User: The face of this target that a binder has to cover mixes greasy side chains with acidic and basic ones, and much of it is strand. A binder must bury the greasy parts while answering each charge with a suitable partner. Which side chains manage that? The target is an SH3 domain-containing protein from Anaerococcus, and the binder is a nanobody.
Target sequence: MTYNPQHIEIKENKKSKYIDEEVQINGLYETIEDAKMYSKADDSTAFDSLDKGSVVTILEEAEKGFVRVDYNGNQAYVKVSLLKGI
Starting nanobody: QVQLQESGGGLVQAGGSLRLSCAASGRISKVPRMGWYRQAPGKERELVATISYHGYERYADSVRGRFTIARDNAKNTVYLQMNSLNPEDTAVYYCNALAVYEGSELPENYWGQGTQVTVSS

Structure prediction before any mutation:
């Protein structure tokens, strides 16, 4: 089938706050357990930790299962598998 | 604007119990976290307990086992059940909410005016 240039974007609502497979940019998430904070999307760069139940905003997806988040005005990378949507 | 209304403070004898309540009202889209802090005269404000949107609880060591935090997400209300009170629990207790004002993108912390809890020996 060839490309259809008439695109009508009927976007499904965002996944529920309990589904973590689709990242919502600028969405609010909380950690489901203690989570390391990384300075790069790289396991060797941990510099701090977020307690379970910490609230972050996802700013962008990154490689290797990381997302960049804002936590209280500070940015860091966190494993997306440890976040649950609010 | 977001407003926090506390209730349930007062005077109680050592060994007694009190239950604090705090409702967040106003144009609120989400309340990711609610909690209680306290401040005794001459001391810094300290965390007592917090509860996340999904129910993850955190307690100061000094109250663990005696205090229980709970929230009702439908009412944006947080409760603190305080049992086995002792005079060192005497303080002004402040409600805290991390909340998103409707139309805003970022959560901010809001505070109640405080309610006095006095535990006599």
């Amino acid at each position: 089938m060839t490309y259809n240039p008439q695109h009508i974007e009927i976007k499904e609502n965002k996944k529920s706050k309990y589904i973590d497979e689709e990242v919502q940019i600028n969405g609010l998430y909380e950690t489901i357990e203690d989570a390391k904070m990384y300075s790069k999307a790289d396991d060797s760069t941990a510099f701090d930790s977020l307690d379970k139940g910490s609230v972050v905003t996802i700013l962008e997806e990154a490689e290797k299962g990381f997302v960049r988040v804002d936590y209280n005005g500070n940015q860091a990378y966190v494993k997306v598998s440890l976040l649950k949507g609010i | 604007q977001v407003q926090l209304q506390e209730s349930g403070g007062g005077l109680v004898q050592a060994g007694g119990s009190l239950r604090l309540s705090c409702a967040a009202s106003g144009r609120i889209s989400k309340v990711p976290r609610m909690g209680w802090y306290r401040q005794a005269p001459g001391k810094e404000r300290e965390l007592v307990a917090t509860i996340s949107y999904h129910g993850y609880e955190r307690y100061a060591d000094s109250v663990r086992g005696r205090f229980t935090i709970a929230r009702d997400n439908a009412k944006n209300t947080v409760y603190l059940q305080m049992n086995s009170l002792n005079p060192e629990d005497t303080a002004v207790y402040y409600c805290n909410a991390l909340a998103v004002y409707e139309g805003s993108e970022l959560p901010e912390n809001y505070w109640g005016q405080g309610t006095q809890v006095t535990v006599s020996s």

Model: Everything here, poses and outcomes alike, is computed; nothing has been measured. Residues are numbered sequentially along each chain. In the starting pose, three binder loops do the work. In CDR1, K30 hydrogen-bonds through its side chain to the backbone of the target's I86, and P32 packs against the target's V55 and I86. In CDR2, S52 and H54 hydrogen-bond to the target's E30, Y53 and Y56 lay aromatic rings on the surface, and R58 forms a salt bridge with the target's D51. In CDR3, L98 packs against the target's V55 and P107 against its L28. This design is the first running best.

User: Take S52, the small CDR2 residue beside the target's E30. What does S to D at position 52 do?

Model: It is predicted to bind worse, so the running best stays as it is. Serine is small, neutral and hydrogen-bonded to E30. Aspartate brings a negative charge towards a residue that is already negative, and repulsion is the likely reason. The model finds no pose it can trust for this variant, so its new contacts are unknown.

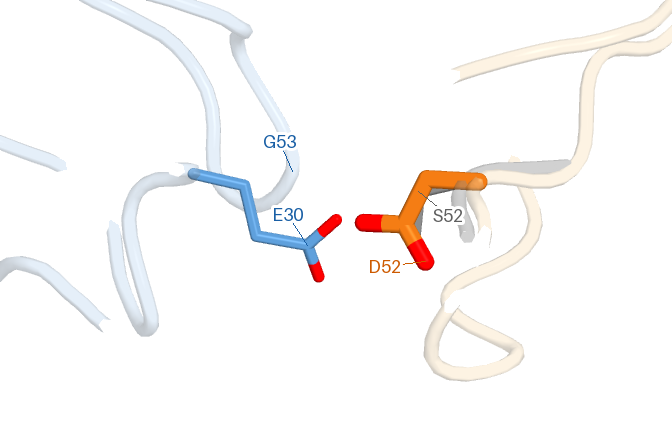
S to D at position 52 near the target's E30 and G53, with the old side chain gray, the new one orange and the target's residues blue; the variant is laid onto the earlier design's pose. Each close-up shows one of several predicted models, with close polar atoms joined by dashes; the discussion ignores those that don't recur across predictions.

User: Next, three replacements at once: K to S at position 30, Y to R at position 53 and Y to L at position 56. The first is in CDR1, the others in CDR2.

Model: The calculation disfavors this combination, and none of it is kept. Before the change, K30 reaches the backbone of the target's I86, Y53 packs on I86, and Y56 covers the target's E30, I32, K52 and G53. The set removes two aromatic rings and a long basic chain, which may cost contact area. With no dependable pose, the blame can't be divided among the three.

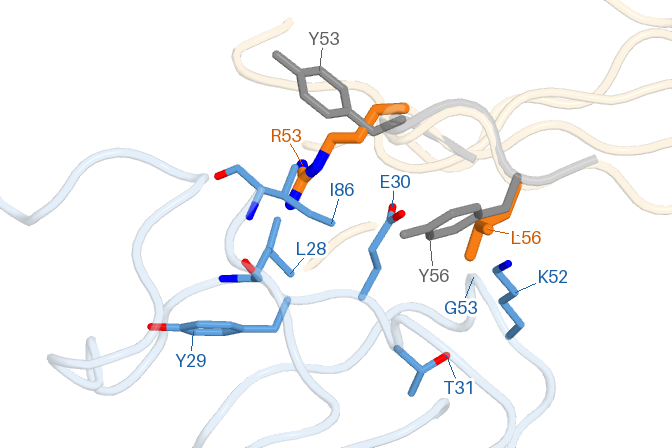
Y to R at position 53 and Y to L at position 56, laid onto the earlier design's pose, near the target's L28, E30, K52, G53 and I86.

User: Then look at position 53 alone: Y to K.

Model: This single replacement is predicted to be deleterious too. Y53 rests its ring on the target's I86, a hydrophobic side chain. Lysine swaps that ring for a flexible charged chain, probably a poorer match for a greasy neighbor. The pose is again too uncertain to show where the lysine goes. The running best is still the starting design.

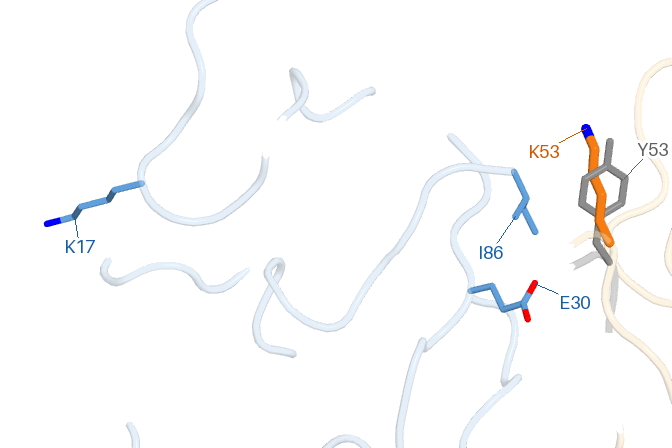
Y to K at position 53, near the target's K17, E30 and I86.

User: Now CDR3. L106 sits near the target's T57 but hardly makes contact. What about L to A at position 106?

Model: It is predicted to bind better, and the alanine is carried forward. L106 only grazes T57, and A106 has no lasting contact with the target at all. Trimming a side chain that contributes little should cost little, but the contacts don't explain why the prediction actually improves.

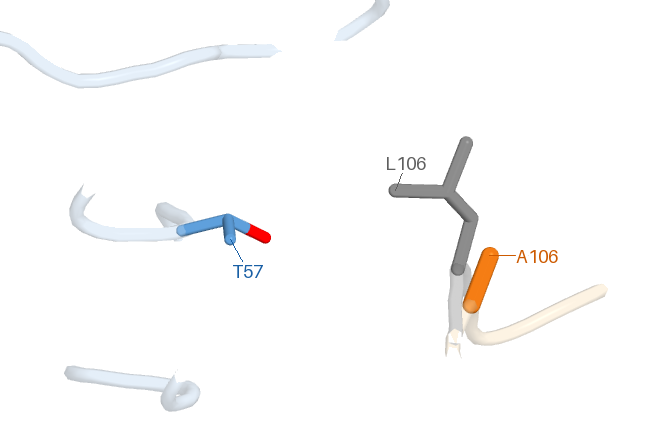
L to A at position 106, near the target's T57.

User: With A106 in the running best, consider another trio: P to A at position 32 in CDR1, R to K at position 58 in CDR2, and E to I at position 105 in CDR3, where the glutamate has no steady partner.

Model: Together they are favored by the calculation, and all three join the running best. A32 still packs on the target's V55 but gives up I86. K58 keeps the salt bridge with the target's D51 but not the packing against it. I105 now packs on the target's N26. The pose also shifts: the backbone of Y53 hydrogen-bonds to E30 and V100 packs on L28, while K30 loses its hydrogen bond to I86 and Y56 loses its contacts with E30 and G53. An uncharged side chain at 105 may suit this spot better than an unpaired glutamate, but the three were changed together, so no one of them can be credited.

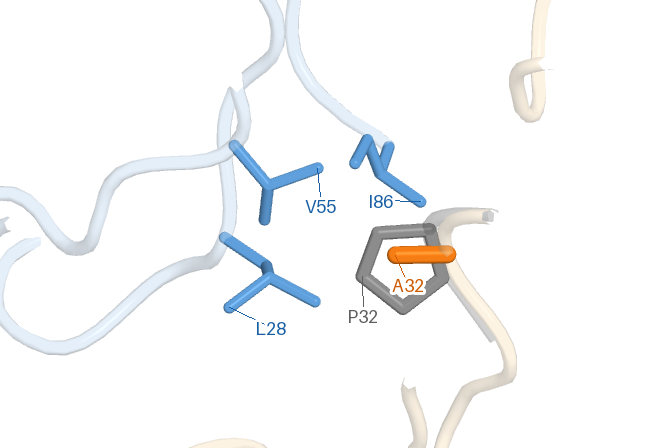
P to A at position 32, near the target's L28, V55 and I86, with the old binder laid onto the new pose.

User: On that new running best, try Y to I at position 53, Y to F at position 56 and G to L at position 103. The glycine is in CDR3, brushing the target's H7, I8 and E9.

Model: This trio is predicted to bind much worse, and the running best is unchanged. Y53 had been packing on the target's I86 and Y56 on its K52. Isoleucine removes one ring, phenylalanine removes a hydroxyl, and leucine adds bulk where there was none. Any of these could hurt, and without a reliable pose they can't be told apart.

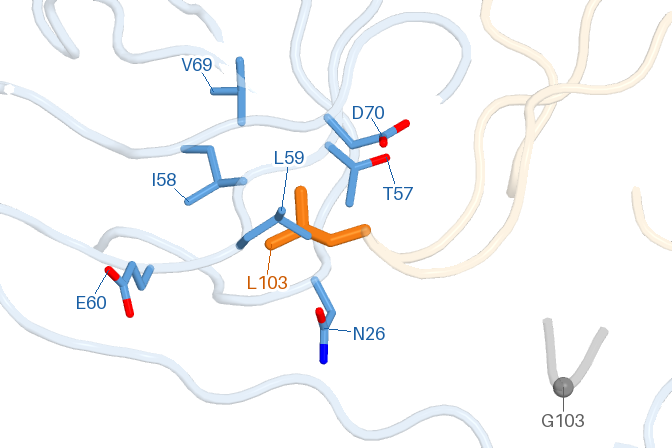
G to L at position 103, laid onto the earlier design's pose, near the target's N26, T57, L59 and D70.

User: What if three CDR3 residues change together: Y to R at position 101, P to S at position 107 and E to G at position 108?

Model: The outcome is a predicted loss of binding, so none is adopted. P107 had packed on the target's L28 and E108 had hydrogen-bonded to its Y3; S107 and G108 keep neither contact. Position 101 has no steady contact before or after. The pose moves as well. Losing those two contacts is a plausible cause, though their shares can't be separated.

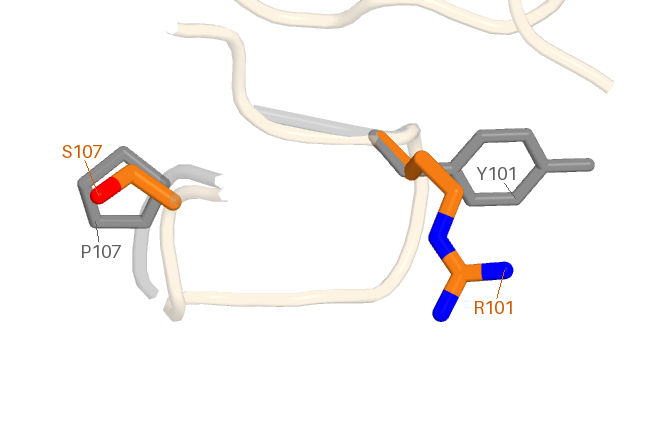
P to S at position 107 and Y to R at position 101, with the old binder laid onto the new pose and no target residue close enough to be drawn.

User: H54 in CDR2 touches the target's E30 and K84 and hydrogen-bonds to the backbone of G85. How does H to N at position 54 fare?

Model: It is predicted to bind more weakly, and H54 stays. Asparagine still packs on E30 and K84 and still hydrogen-bonds to E30. What disappears is the hydrogen bond to the backbone of G85. Asparagine's shorter side chain may not serve both partners as histidine does.

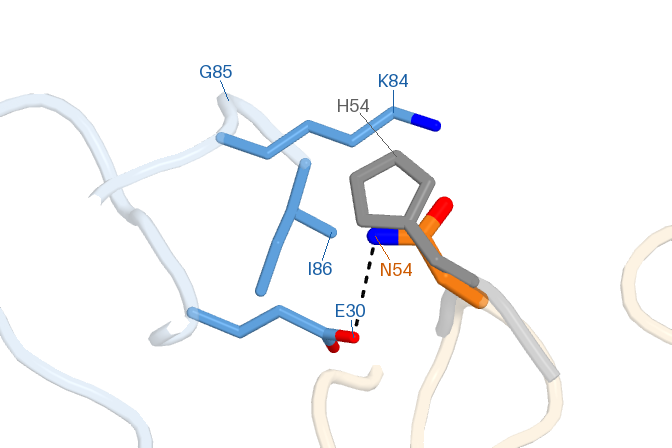
H to N at position 54, near the target's E30, K84, G85 and I86.

User: Another set on the running best: S to Y at position 52, Y to R at position 56 and I to F at position 105.

Model: The calculation disfavors it heavily, and nothing is carried forward. In the running best, S52 hydrogen-bonds to the target's E30, Y56 packs on its K52 and I105 packs on its N26. The variant's pose can't be trusted. Tyrosine is far bulkier than serine and may crowd that spot, but the other two replacements could matter just as much.

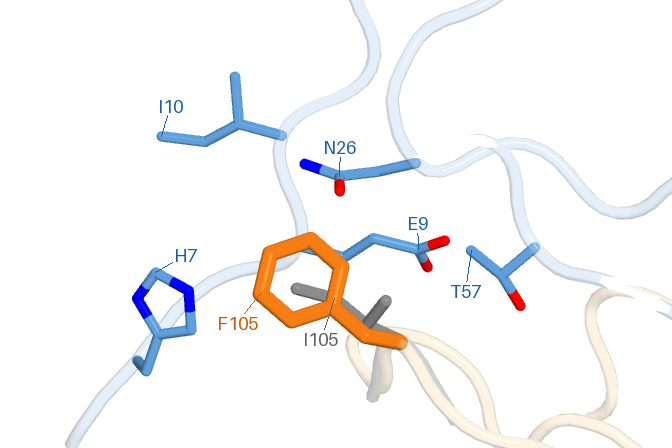
I to F at position 105, laid onto the earlier design's pose, near the target's H7, E9, I10, N26 and T57.

User: P107 packs on the target's L28. Would a larger, aromatic side chain do the same job, as in P to Y at position 107?

Model: It is predicted to be strongly deleterious, so the proline remains. Proline is compact and rigid, and tyrosine may simply be too large for the space beside L28. That is an inference from size alone, since the model settles on no clear pose.

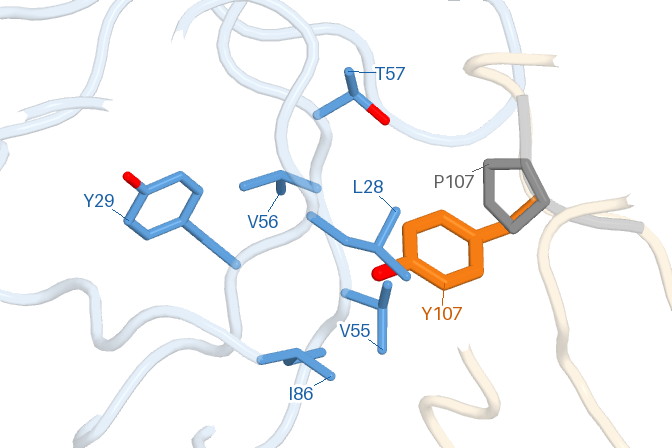
P to Y at position 107, laid onto the earlier design's pose, near the target's L28, V55, T57 and I86.

User: A subtler one: L to V at position 98, in CDR3 against the target's V55.

Model: The prediction is worse binding, and L98 is kept. V98 still packs on V55, and P107 even gains contact with that residue, so the list of contacts doesn't account for the drop. Valine is smaller, so it may fill the space less fully.

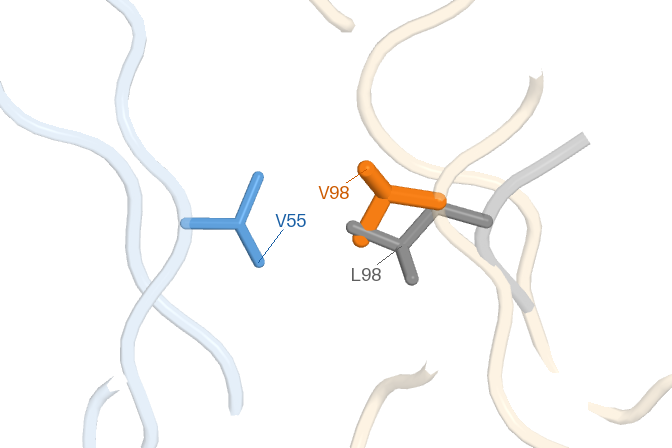
L to V at position 98, near the target's V55.

User: G103 lies loosely near the target's H7, I8 and E9. What follows from G to K at position 103?

Model: Binding is predicted to become far worse, despite a richer set of contacts at this residue. K103 forms a salt bridge with the target's D48, packs on L50 and Y71, and its backbone hydrogen-bonds to Y71. The binder shifts to make these contacts, and that move may cost more than the lysine earns. The running best keeps its glycine.

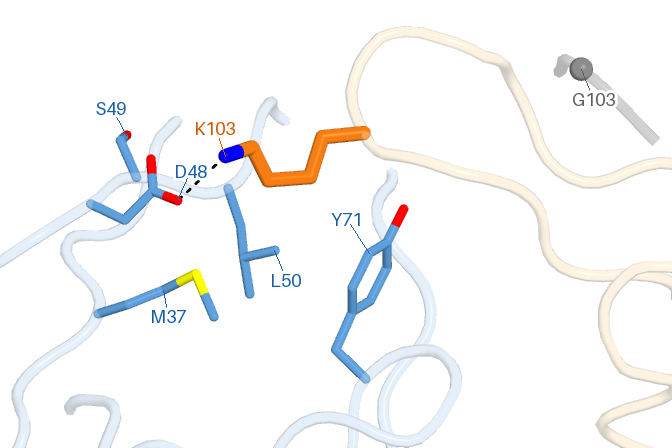
G to K at position 103, with the old binder laid onto the new pose, near the target's D48, L50 and Y71.

User: Back to Y53, whose ring packs on the target's I86 and whose backbone hydrogen-bonds to E30. What about Y to N at position 53?

Model: This one is predicted to bind far worse. Oddly, N53 keeps both contacts, and as the pose shifts, K30 regains its hydrogen bond to the backbone of I86 and Y56 regains E30 and G53. The contacts therefore don't explain the result. The loss of the aromatic ring is a reasonable suspect, no more. Y53 stays in the running best.

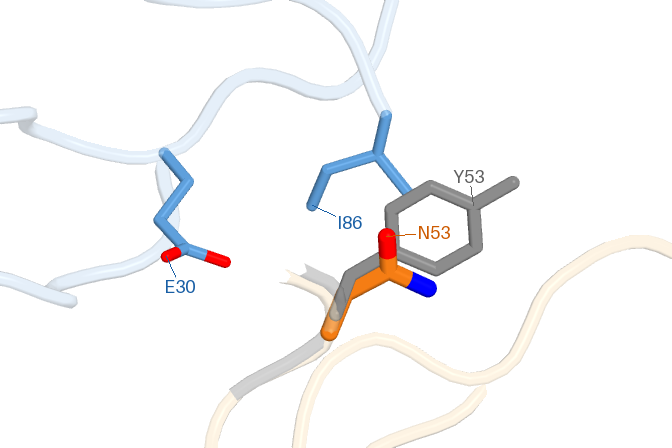
Y to N at position 53, near the target's E30 and I86.

User: K30 in CDR1 now packs on the target's L28 and I86. Does K to R at position 30 change much?

Model: It is predicted to be neutral, so the running best keeps K30. Arginine packs on the same two residues. It also sits near the target's K11, another positive charge, but the prediction shows no clear penalty. Two long basic side chains seem interchangeable here.

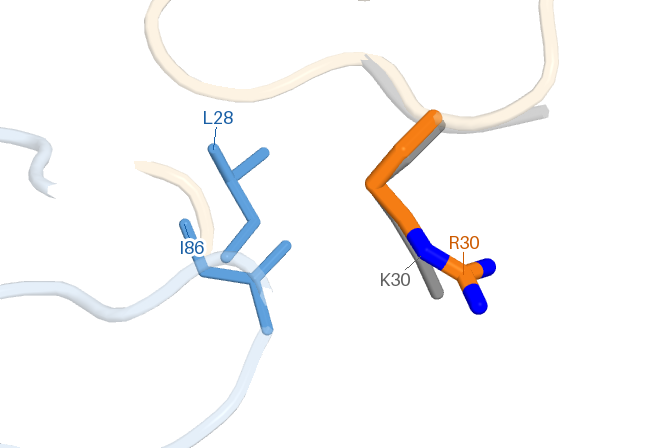
K to R at position 30, near the target's L28 and I86.

User: And Y to R at position 56, on its own this time? The tyrosine packs on the target's K52.

Model: The calculation disfavors it by a wide margin, and Y56 is retained. A tyrosine ring can sit comfortably against a lysine, whereas arginine brings a second positive charge to the same place. Repulsion is the likely problem, though no trustworthy pose confirms it.

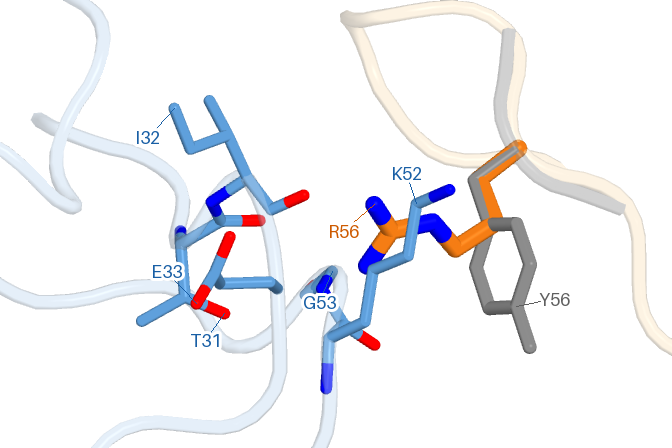
Y to R at position 56, laid onto the earlier design's pose, near the target's I32, E33, K52 and G53.

User: Consider K to S at position 30, Y to Q at position 56 and Y to K at position 101, all made together.

Model: They are predicted to bind much worse, and the running best doesn't change. K30 had packed on the target's L28 and I86, and Y56 on its K52, while Y101 had no steady contact to lose. Serine is much shorter than lysine and glutamine lacks a ring, so lost packing is a fair guess. The pose is unreliable and the three effects can't be separated.

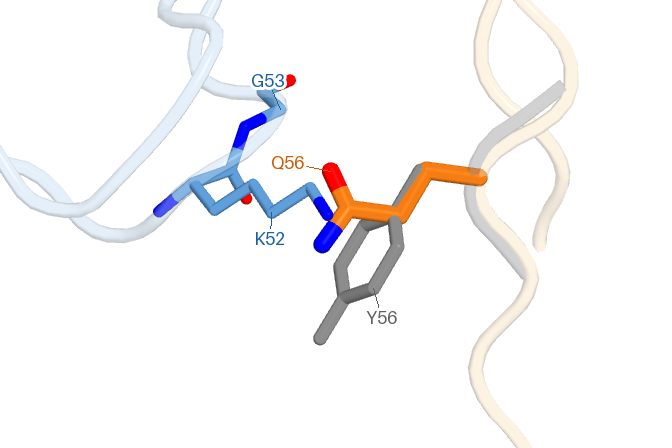
Y to Q at position 56, laid onto the earlier design's pose, near the target's K52 and G53.

User: Position 106 holds the small alanine, which doesn't touch the target. What does A to F there do?

Model: It is predicted to bind better, and F106 enters the running best. The ring packs on the target's T57, L59 and D70, where alanine reached nothing. K30 also regains its hydrogen bond to the backbone of I86, and I105 now packs on T57. A large hydrophobic side chain probably gains by covering surface that was left open.

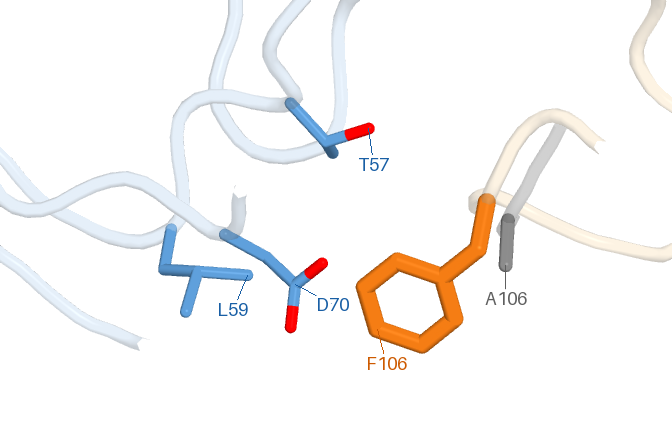
A to F at position 106, near the target's T57, L59 and D70.

User: R33 in CDR1 only skims the target's G53 and V55. How about R to K at position 33?

Model: The prediction is essentially unchanged, so R33 stays. K33 gains a hydrogen bond to the backbone of G53 and packs on V55. Elsewhere, K30 loses its hydrogen bond to I86, H54 loses the one to E30, and I105 loses its packing on T57. The gains and losses may roughly cancel.

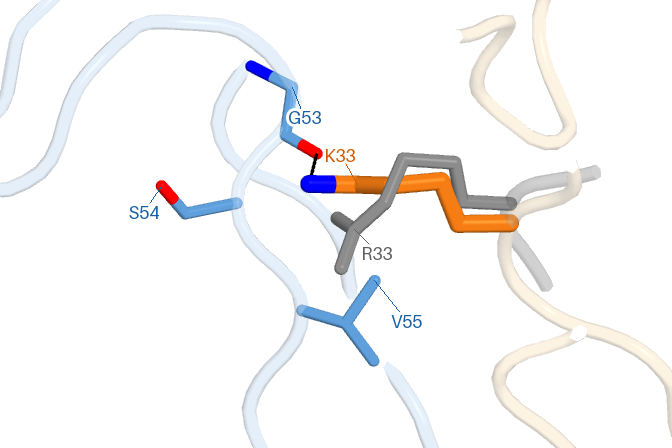
R to K at position 33, near the target's G53, S54 and V55.

User: I105 packs on the target's N26 and T57, and its backbone hydrogen-bonds to T57. What does I to Q at position 105 do?

Model: It is predicted to be deleterious, and isoleucine is kept. Q105 gains a hydrogen bond to N26 but loses the packing on both residues and the backbone hydrogen bond to T57. One polar contact apparently doesn't make up for the lost hydrophobic cover.

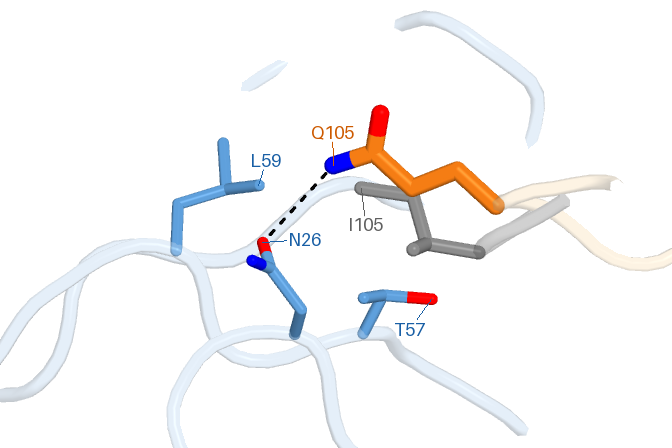
I to Q at position 105, near the target's N26, T57 and L59.

User: Which design stands as the overall best?

Model: The one carrying A32, K58, I105 and F106, which is predicted to bind far better than the starting design. Its modelled interface is confident.
Best design: QVQLQESGGGLVQAGGSLRLSCAASGRISKVARMGWYRQAPGKERELVATISYHGYEKYADSVRGRFTIARDNAKNTVYLQMNSLNPEDTAVYYCNALAVYEGSIFPENYWGQGTQVTVSS

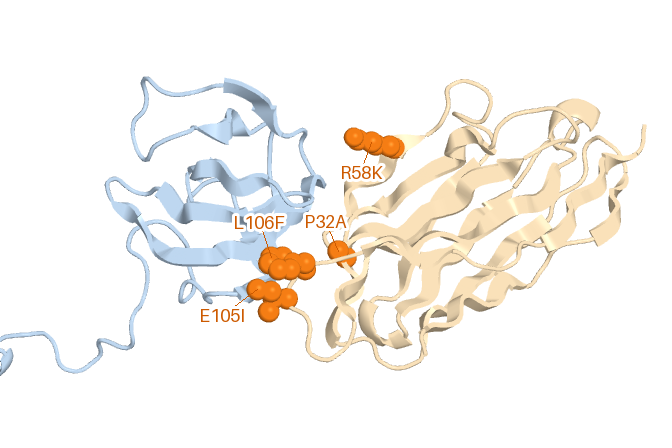
The whole complex, with the target pale blue, the binder pale orange and the side chains that differ from the start shown as orange spheres.

User: So what does this target want from a binder?

Model: The predictions favor a hydrophobic CDR3 flanked by well-matched polar contacts. In CDR3, position 106 wants a large aromatic: phenylalanine covers the target's T57, L59 and D70, which leucine and alanine did not. Position 105 favors isoleucine over glutamine. L98 against V55 and the compact P107 against L28 are best left alone, and G103 should not become lysine.

In CDR2, keep tyrosine at 53, by the target's I86; every replacement tried there lost, two of them alone. Keep tyrosine at 56, by K52, and avoid arginine there. Position 52 wants something small and neutral beside E30, not an acid. H54 earns its place by serving both E30 and the backbone of G85.

In CDR1, position 30 accepts either lysine or arginine; serine appeared only in losing combinations, so its own effect is uncertain. Position 33 tolerates either basic residue. A32 and K58 came in together with I105, so their separate value is unknown.

Above all, avoid putting like charges together, and don't judge a variant by its number of contacts: K103 and N53 both kept or gained contacts and were still predicted to bind far worse.